Scientist: What surface does this nanobody cover on its target, an acylphosphatase from Pseudomonadota?

The target sequence: MTDDRSPDEDMSAPAARDAPAPVAGTAPGDRVTMALAITGRVQGVGYRWWFEGQARRYGLDGWVRNRRDGSVEALISGPRAAVQTVIRRAQDGPPAARVEAVRSSPAEAPDGPGFRRKPTV

The starting binder, numbered sequentially along its chain: QVQLQESGGGLVQPGGSLRLSCAASGFTFSEAIMSWVRQAPGEGREWVSYITPDGDLTYYADSVKGRFTIARDNVKNTLYLLMDSLKSDDTAVYYCARHTYGGYRGWNSEDFAVWGQGTQVTVSS

Folding the sequences together gives this model.
């Protein structure tokens, strides 16, 4: 049983040094935000968990959720190259998925940092 | 048990080169976004460079573009910063940092989960 407890979530080792003061610097490149509509056999196949992993590997903010029409909906926000990479990878999906289309469109940025899975709508 | 340990700093002349290393342990290095951040005397911290887990995307602050190169070795769990054409303005303590998220919210503590102890780079002027 591999419940939601991730080894990486447990930071029980001796604490890292104190949280740093604000770090100066401009985020890399232009930030873009895209909404995705992902269709095909994309629910019940681990797609949202797989997509979350992709978004986190590329440092993207946003969310992913199932829709009742059988599609997966996502919002991703971050550097243009990273967003474009995740859109491209979204066509692949996990082994059990059969992605028919990934449609993307400009969207408003997410309310806050981080990437999460949201309830079905 | 998460540790980041920087090394390779030192005293160099302007125009010189250094290679910094950061040994990582206690987490899955190959899945982490990593950065170099520096802090000059009397200044706040300044983000320097950023690399994705696979190494396929790299980013640099304007102040170091063309002179610095970030790299990673996911087999040895080591992050690198190759610094060429060093200037006095590059004098700082250099830190290796692991990101929590994409880092597009002003580069604060919420963007970095773990910091190393730092390695001093001094470019004589």
């Amino acid at each position: 049983m591999t419940d939601d407890r991730s080894p990486d979530e447990d930071m029980s080792a001796p604490a890292a040094r104190d949280a740093p003061a604000p770090v100066a610097g401009t985020a890399p490149g232009d930030r873009v935000t895209m909404a995705l509509a992902i269709t095909g056999r994309v629910q019940g196949v681990g797609y949202r968990w797989w997509f979350e992993g992709q978004a986190r590997r590329y440092g993207l903010d946003g969310w992913v959720r199932n829709r009742r029409d059988g599609s997966v909906e996502a919002l991703i926000s971050g550097p243009r190259a990273a967003v474009q990479t995740v859109i491209r990878r979204a066509q692949d999906g996990p082994p059990a998925a059969r992605v028919e289309a990934v449609r993307s469109s400009p969207a408003e940025a997410p309310d806050g940092p981080g990437f999460r899975r949201k309830p079905t709508v | 048990q998460v540790q980041l340990q920087e090394s390779g700093g030192g005293l160099v002349q302007p125009g010189g080169s250094l290679r910094l290393s950061c040994a990582a342990s206690g987490f899955t290095f190959s899945e982490a976004i990593m950065s170099w951040v520096r802090q000059a005397p009397g200044e706040g911290r300044e983000w320097v460079s950023y690399i994705t887990p696979d190494g396929d995307l790299t980013y640099y602050a304007d102040s170091v573009k063309g002179r610095f190169t970030i790299a990673r070795d996911n087999v040895k769990n080591t992050l690198y910063l190759l610094m060429d054409s060093l200037k006095s303005d590059d004098t700082a303590v250099y830190y290796c940092a692991r990101h929590t998220y994409g880092g597009y919210r002003g580069w604060n503590s919420e963007d970095f989960a773990v910091w190393g102890q730092g390695t001093q780079v001094t470019v004589s002027s």

Colleague: It covers the target's helical Arg57 and Tyr58, nearby Pro79, and a loop running from Val23 to Pro28. All structures and binding effects here are a model's presumably sensible guesses, not measurements.

Scientist: Each step starts from the best design so far, the parent sequence. Does I33P+G106L undermine what it already does well?

Colleague: Yes, severely, in the prediction. Binder Ile33 rests against target Arg57 and Tyr58, while Gly106 has no regular partner. The variant cannot be placed reliably. Either introducing proline or removing glycine could distort a binding loop.

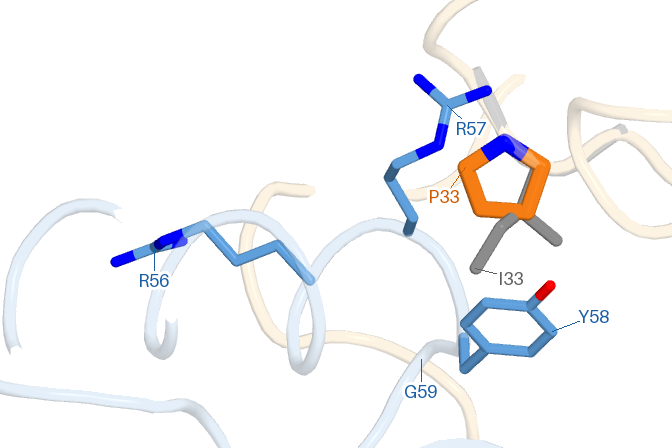
I33P laid onto the parent's pose near target Arg57 and Tyr58, with the old side chain gray, the new orange and target residues blue. Only one of the repeated predictions is pictured each time, with dashes for its possible hydrogen bonds; some don't hold up in repeat predictions, and the text doesn't count them.

Scientist: What's the verdict on W107I+A113G?

Colleague: Indifferent: no real predicted change. Binder Trp107 lies along the target loop and shares a backbone hydrogen bond with Val23, which isoleucine only grazes. Binder position 113 stays unengaged. A new hydrogen bond from binder Tyr104 to target Arg31 may compensate.

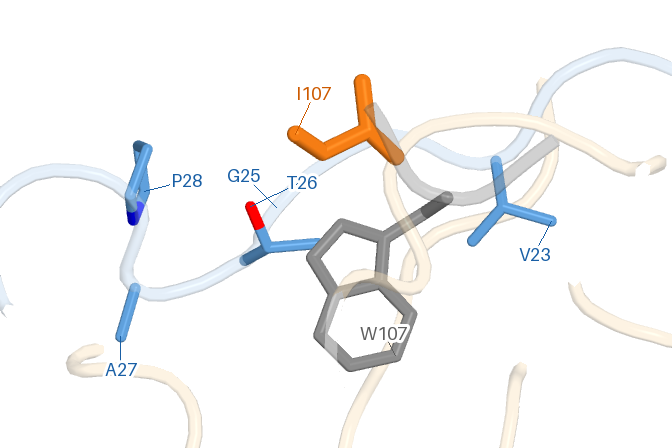
W107I beside target Val23 and Gly25 through Pro28.

Scientist: Identify the impact of D54F.

Colleague: Predicted binding strength is about the same. Binder Asp54 forms salt bridges with target Arg57 and Arg89, whereas phenylalanine leans on Arg57 in a shifted pose. Packing may offset the lost charge pairs.

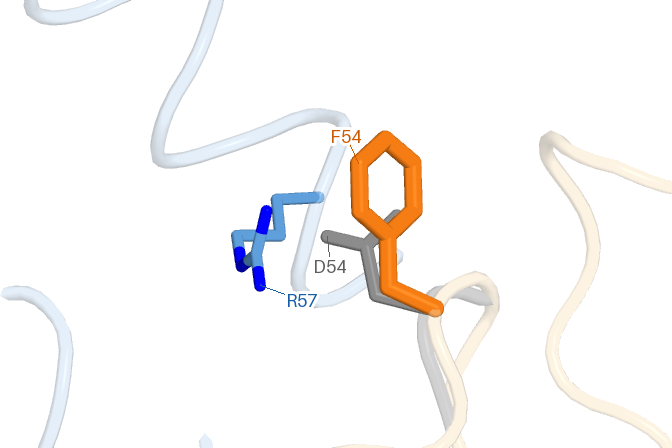
D54F beside target Arg57, with the old binder laid onto the new pose.

Scientist: Tighter or looser after Y50T+P53L+L57G?

Colleague: Much looser, as modelled, with no dependable placement. In the parent, Tyr50 skims the target, Pro53 meets its Arg57, and Leu57 covers its Tyr58, Ala81 and Ala82. Glycine would remove that hydrophobic cover, though no substitution is isolated.

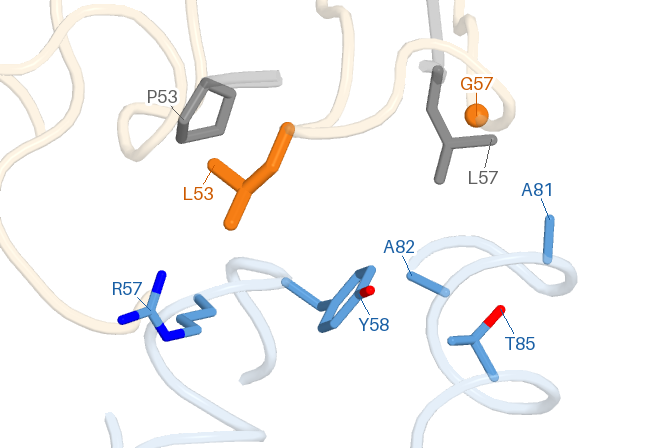
L57G and P53L near target Arg57, Tyr58, Ala81 and Ala82.

Scientist: Would swapping the parent for the D56Y variant improve our hit?

Colleague: No, a large predicted setback. Binder Asp56 touches and hydrogen-bonds to target Tyr58, while the variant finds no convincing fit. A bulky ring may not suit a spot occupied by a short, acidic side chain.

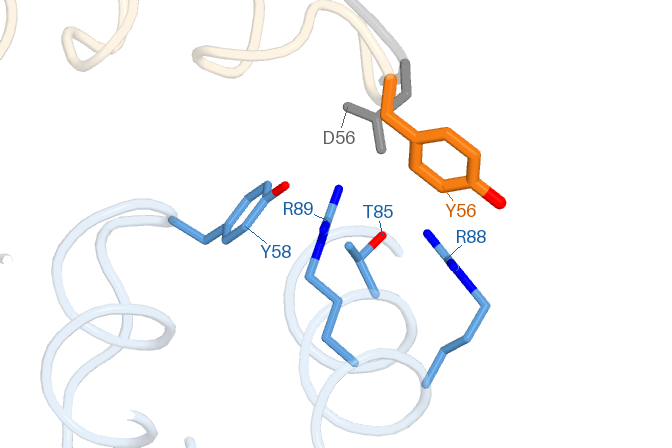
D56Y near target Tyr58, Thr85, Arg88 and Arg89.

Scientist: Does T28K undermine the parent sequence?

Colleague: No, it is predicted to keep pace. Neither side chain at this CDR1 position holds a target contact, although the pose moves and binder Ile33 leaves target Arg57. The starting design remains the parent.

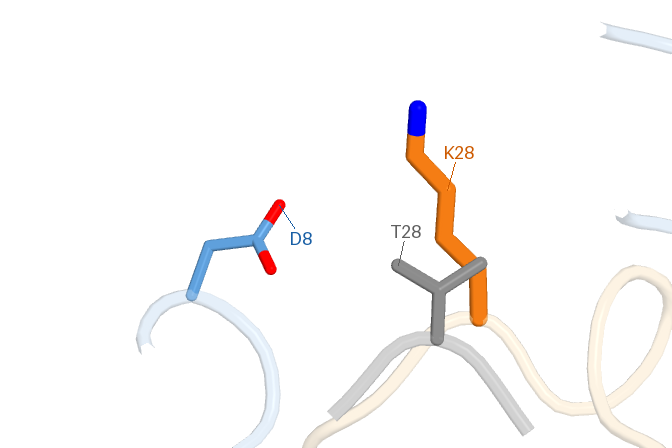
T28K shown with target Asp8.

Scientist: What's the verdict on Y50I+H99R+S109V?

Colleague: Favorable: stronger predicted binding. Binder position 50 goes from skimming target Tyr58 and Gly59 to sitting against Pro28. Position 109 goes from brushing target Pro20 to resting on Val23, and Arg99 just reaches target Gly59, unlike histidine. The added nonpolar contact may outweigh the backbone hydrogen bonds to the target loop that vanish as the pose shifts. All three substitutions carry forward.

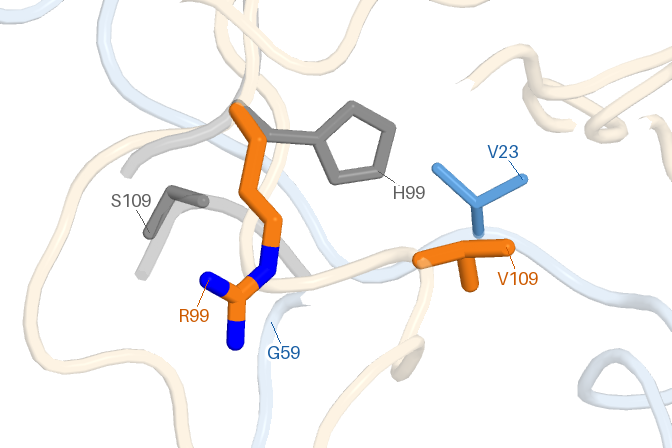
S109V and H99R near target Val23 and Gly59, with the old binder laid onto the new pose.

Scientist: What impact does Y101E have?

Colleague: Computed binding is essentially unaffected, so the parent stays. Binder Tyr101 contacts target Glu9, whereas glutamate only grazes target Arg56, with no salt bridge. Binder Ile33 gains contact with target Tyr58, perhaps compensating.

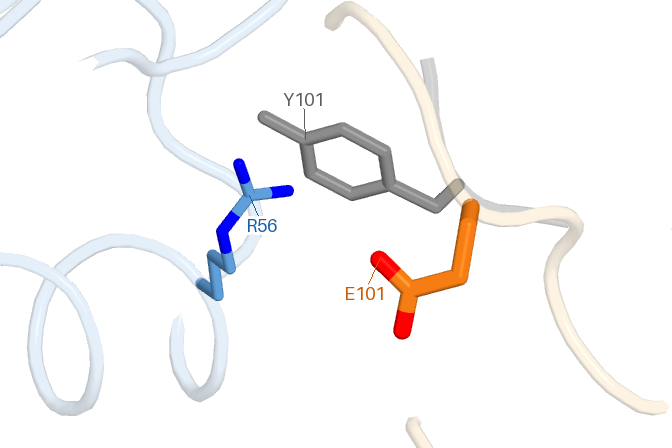
Y101E near target Arg56, with the old binder laid onto the new pose.

Scientist: Tighter or looser after T52V?

Colleague: Tighter, by prediction, and it is kept. Both side chains sit against target Tyr58, but valine replaces a hydroxyl with a methyl, which plausibly suits the aromatic ring better. The pose adjusts, and binder Asp54 gains a hydrogen bond to that tyrosine.

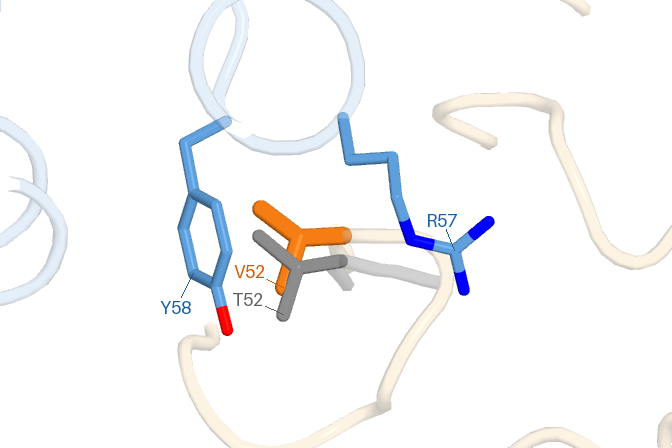
T52V beside target Arg57 and Tyr58.

Scientist: Would adopting V109T improve our hit?

Colleague: No, it is modelled as a lateral change, and valine stays. Binder Val109 rests on target Val23, while the more polar threonine merely brushes target Ala21. The contacts don't explain why that loss is tolerated.

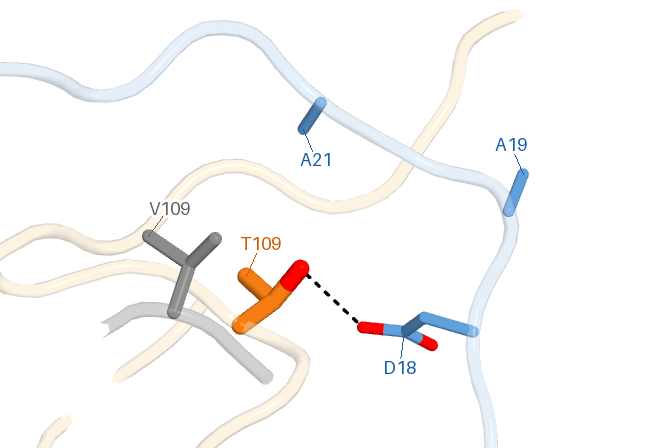
V109T near target Asp18, Ala19 and Ala21, with the old binder laid onto the new pose.

Scientist: Does I33L undermine the parent?

Colleague: Yes, predicted binding weakens. Binder Ile33 lightly touches target Arg56 through Gly59, while leucine settles on Gly59 in an altered pose. Both are hydrophobic and equally large, so branching may be what matters.

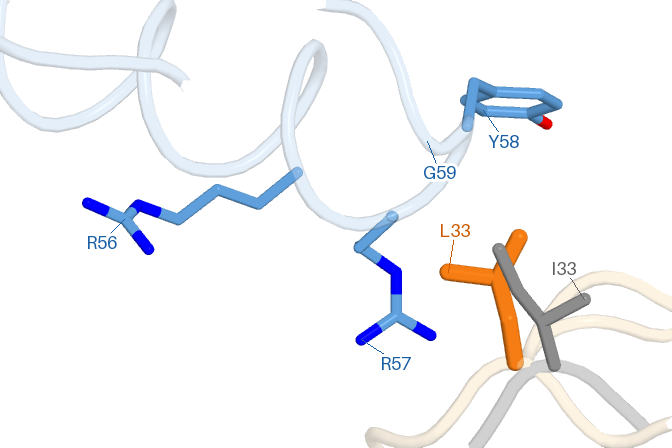
I33L beside target Arg56 through Gly59.

Scientist: What's the verdict on Y59W+R105S?

Colleague: Favorable: stronger computed binding, and both carry forward. Binder Trp59 covers target Pro28 and Pro79 as tyrosine does, with a broader ring. Binder Arg105 touches target Pro113 but lies near the positive Arg31, so serine, which hardly touches either, may relieve repulsion. Binder Trp107 also gains contact with target Gly59. Either substitution could be responsible.

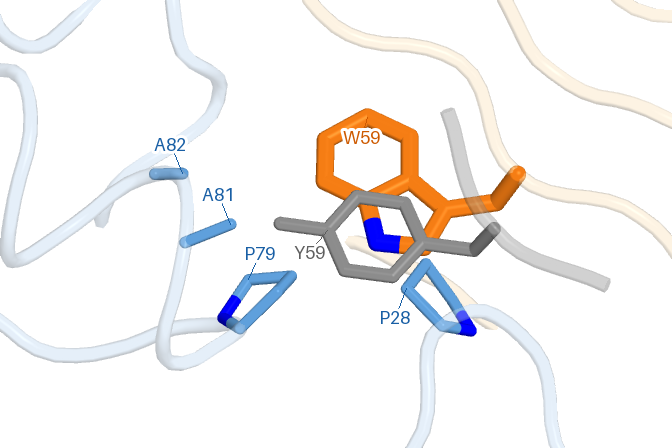
Y59W near target Pro28, Pro79, Ala81 and Ala82.

Scientist: Identify the impact of G102Y.

Colleague: Expected binding hardly changes, and glycine stays. Binder Gly102 skims target Met1, Pro113 and Gly114, and tyrosine skims Arg5 and Pro113. The ring apparently finds little to hold.

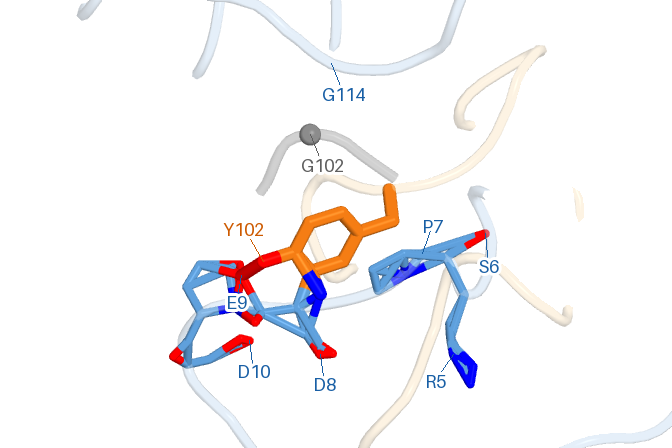
G102Y shown with target Arg5 through Asp10 and Gly114.

Scientist: Tighter or looser after I33T+G102Y+G106Q?

Colleague: Far looser, as predicted. Binder position 33 loses target Arg57, position 102 loses its faint contacts, and position 106 moves its light touch from target Asp61 to Gly59. Since G102Y alone is tolerated, suspicion falls on the other substitutions or the combination.

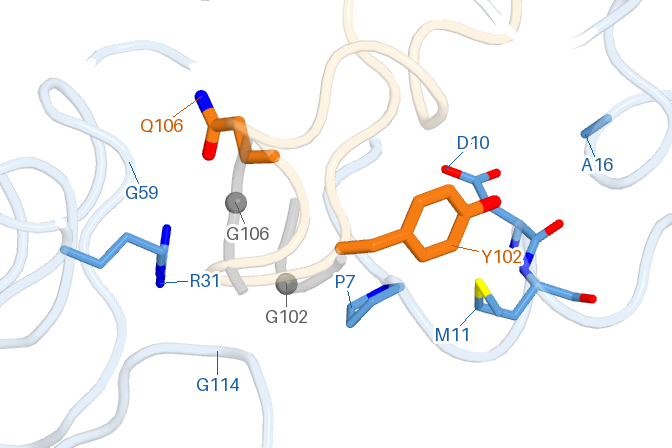
G102Y and G106Q with target residues including Arg31, Gly59 and Gly114.

Scientist: Would switching to I50Y+S105R improve our hit?

Colleague: No, a predicted setback. Binder position 50 trades target Pro28 for Ala27, Arg105 returns to target Pro113, and binder Trp107 loses target Gly59. Both substitutions restore starting residues, suggesting that Ile50, Ser105 or both contribute.

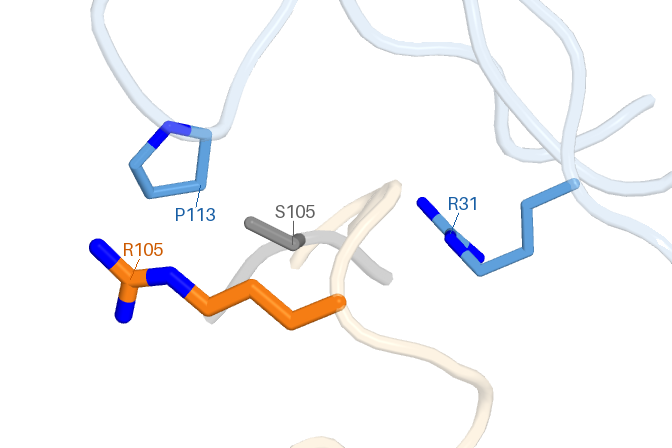
S105R near target Arg31 and Pro113, with the old binder laid onto the new pose.

Scientist: Does W59I+R99L undermine the parent?

Colleague: Yes, heavily, as modelled. Binder Ile59 still meets target Pro28 and Pro79, but without a ring. Leu99 loses arginine's contact with target Gly59, and binder Asp54 loses its hydrogen bond to target Tyr58. The two substitutions' effects cannot be separated.

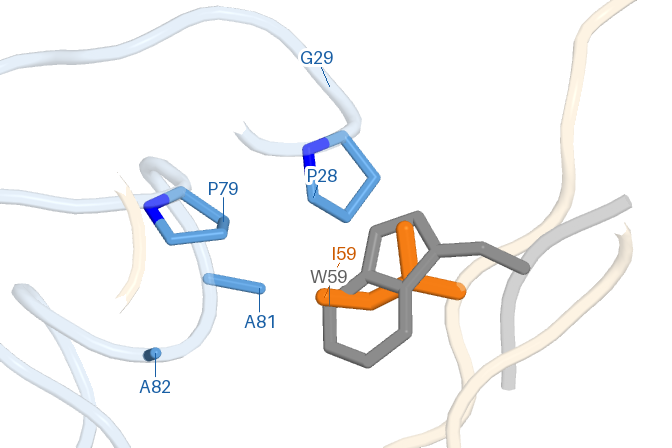
W59I near target Pro28 and Pro79.

Scientist: Which design comes out best?

Colleague: The one carrying Y50I+T52V+Y59W+H99R+R105S+S109V. It is predicted to bind far better than the start, with moderate confidence in its interface.

Its sequence: QVQLQESGGGLVQPGGSLRLSCAASGFTFSEAIMSWVRQAPGEGREWVSIIVPDGDLTWYADSVKGRFTIARDNVKNTLYLLMDSLKSDDTAVYYCARRTYGGYSGWNVEDFAVWGQGTQVTVSS

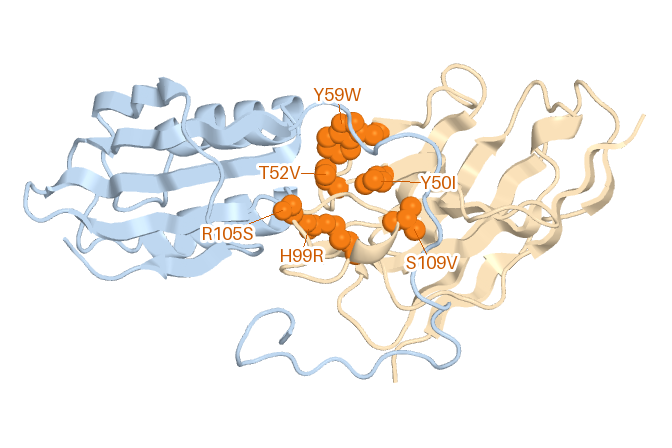
The final complex, with the target pale blue, the binder pale orange and substituted side chains as orange spheres.

Scientist: So what does this target want from a binder?

Colleague: The predictions favor nonpolar cover for target Tyr58 from binder Val52 and Leu57, with T52V the only gain isolated to one substitution. They favor binder Ile50, Trp59 and Trp107 over the target's Pro28 and Pro79 patch, and Arg99 against target Gly59. Binder Asp54 and Asp56 supply hydrogen bonds and salt bridges around target Tyr58, Arg57 and Arg89. Among the binder's contact positions, 54, 101, 107 and 109 each tolerate a replacement in an earlier parent.

The predictions argue against tyrosine at binder position 56 and against replacing Ile33, even with leucine. More tentatively, because those substitutions come in groups, they favor keeping binder Pro53 and Gly106, and a small, neutral residue at 105 in place of a positive charge near target Arg31.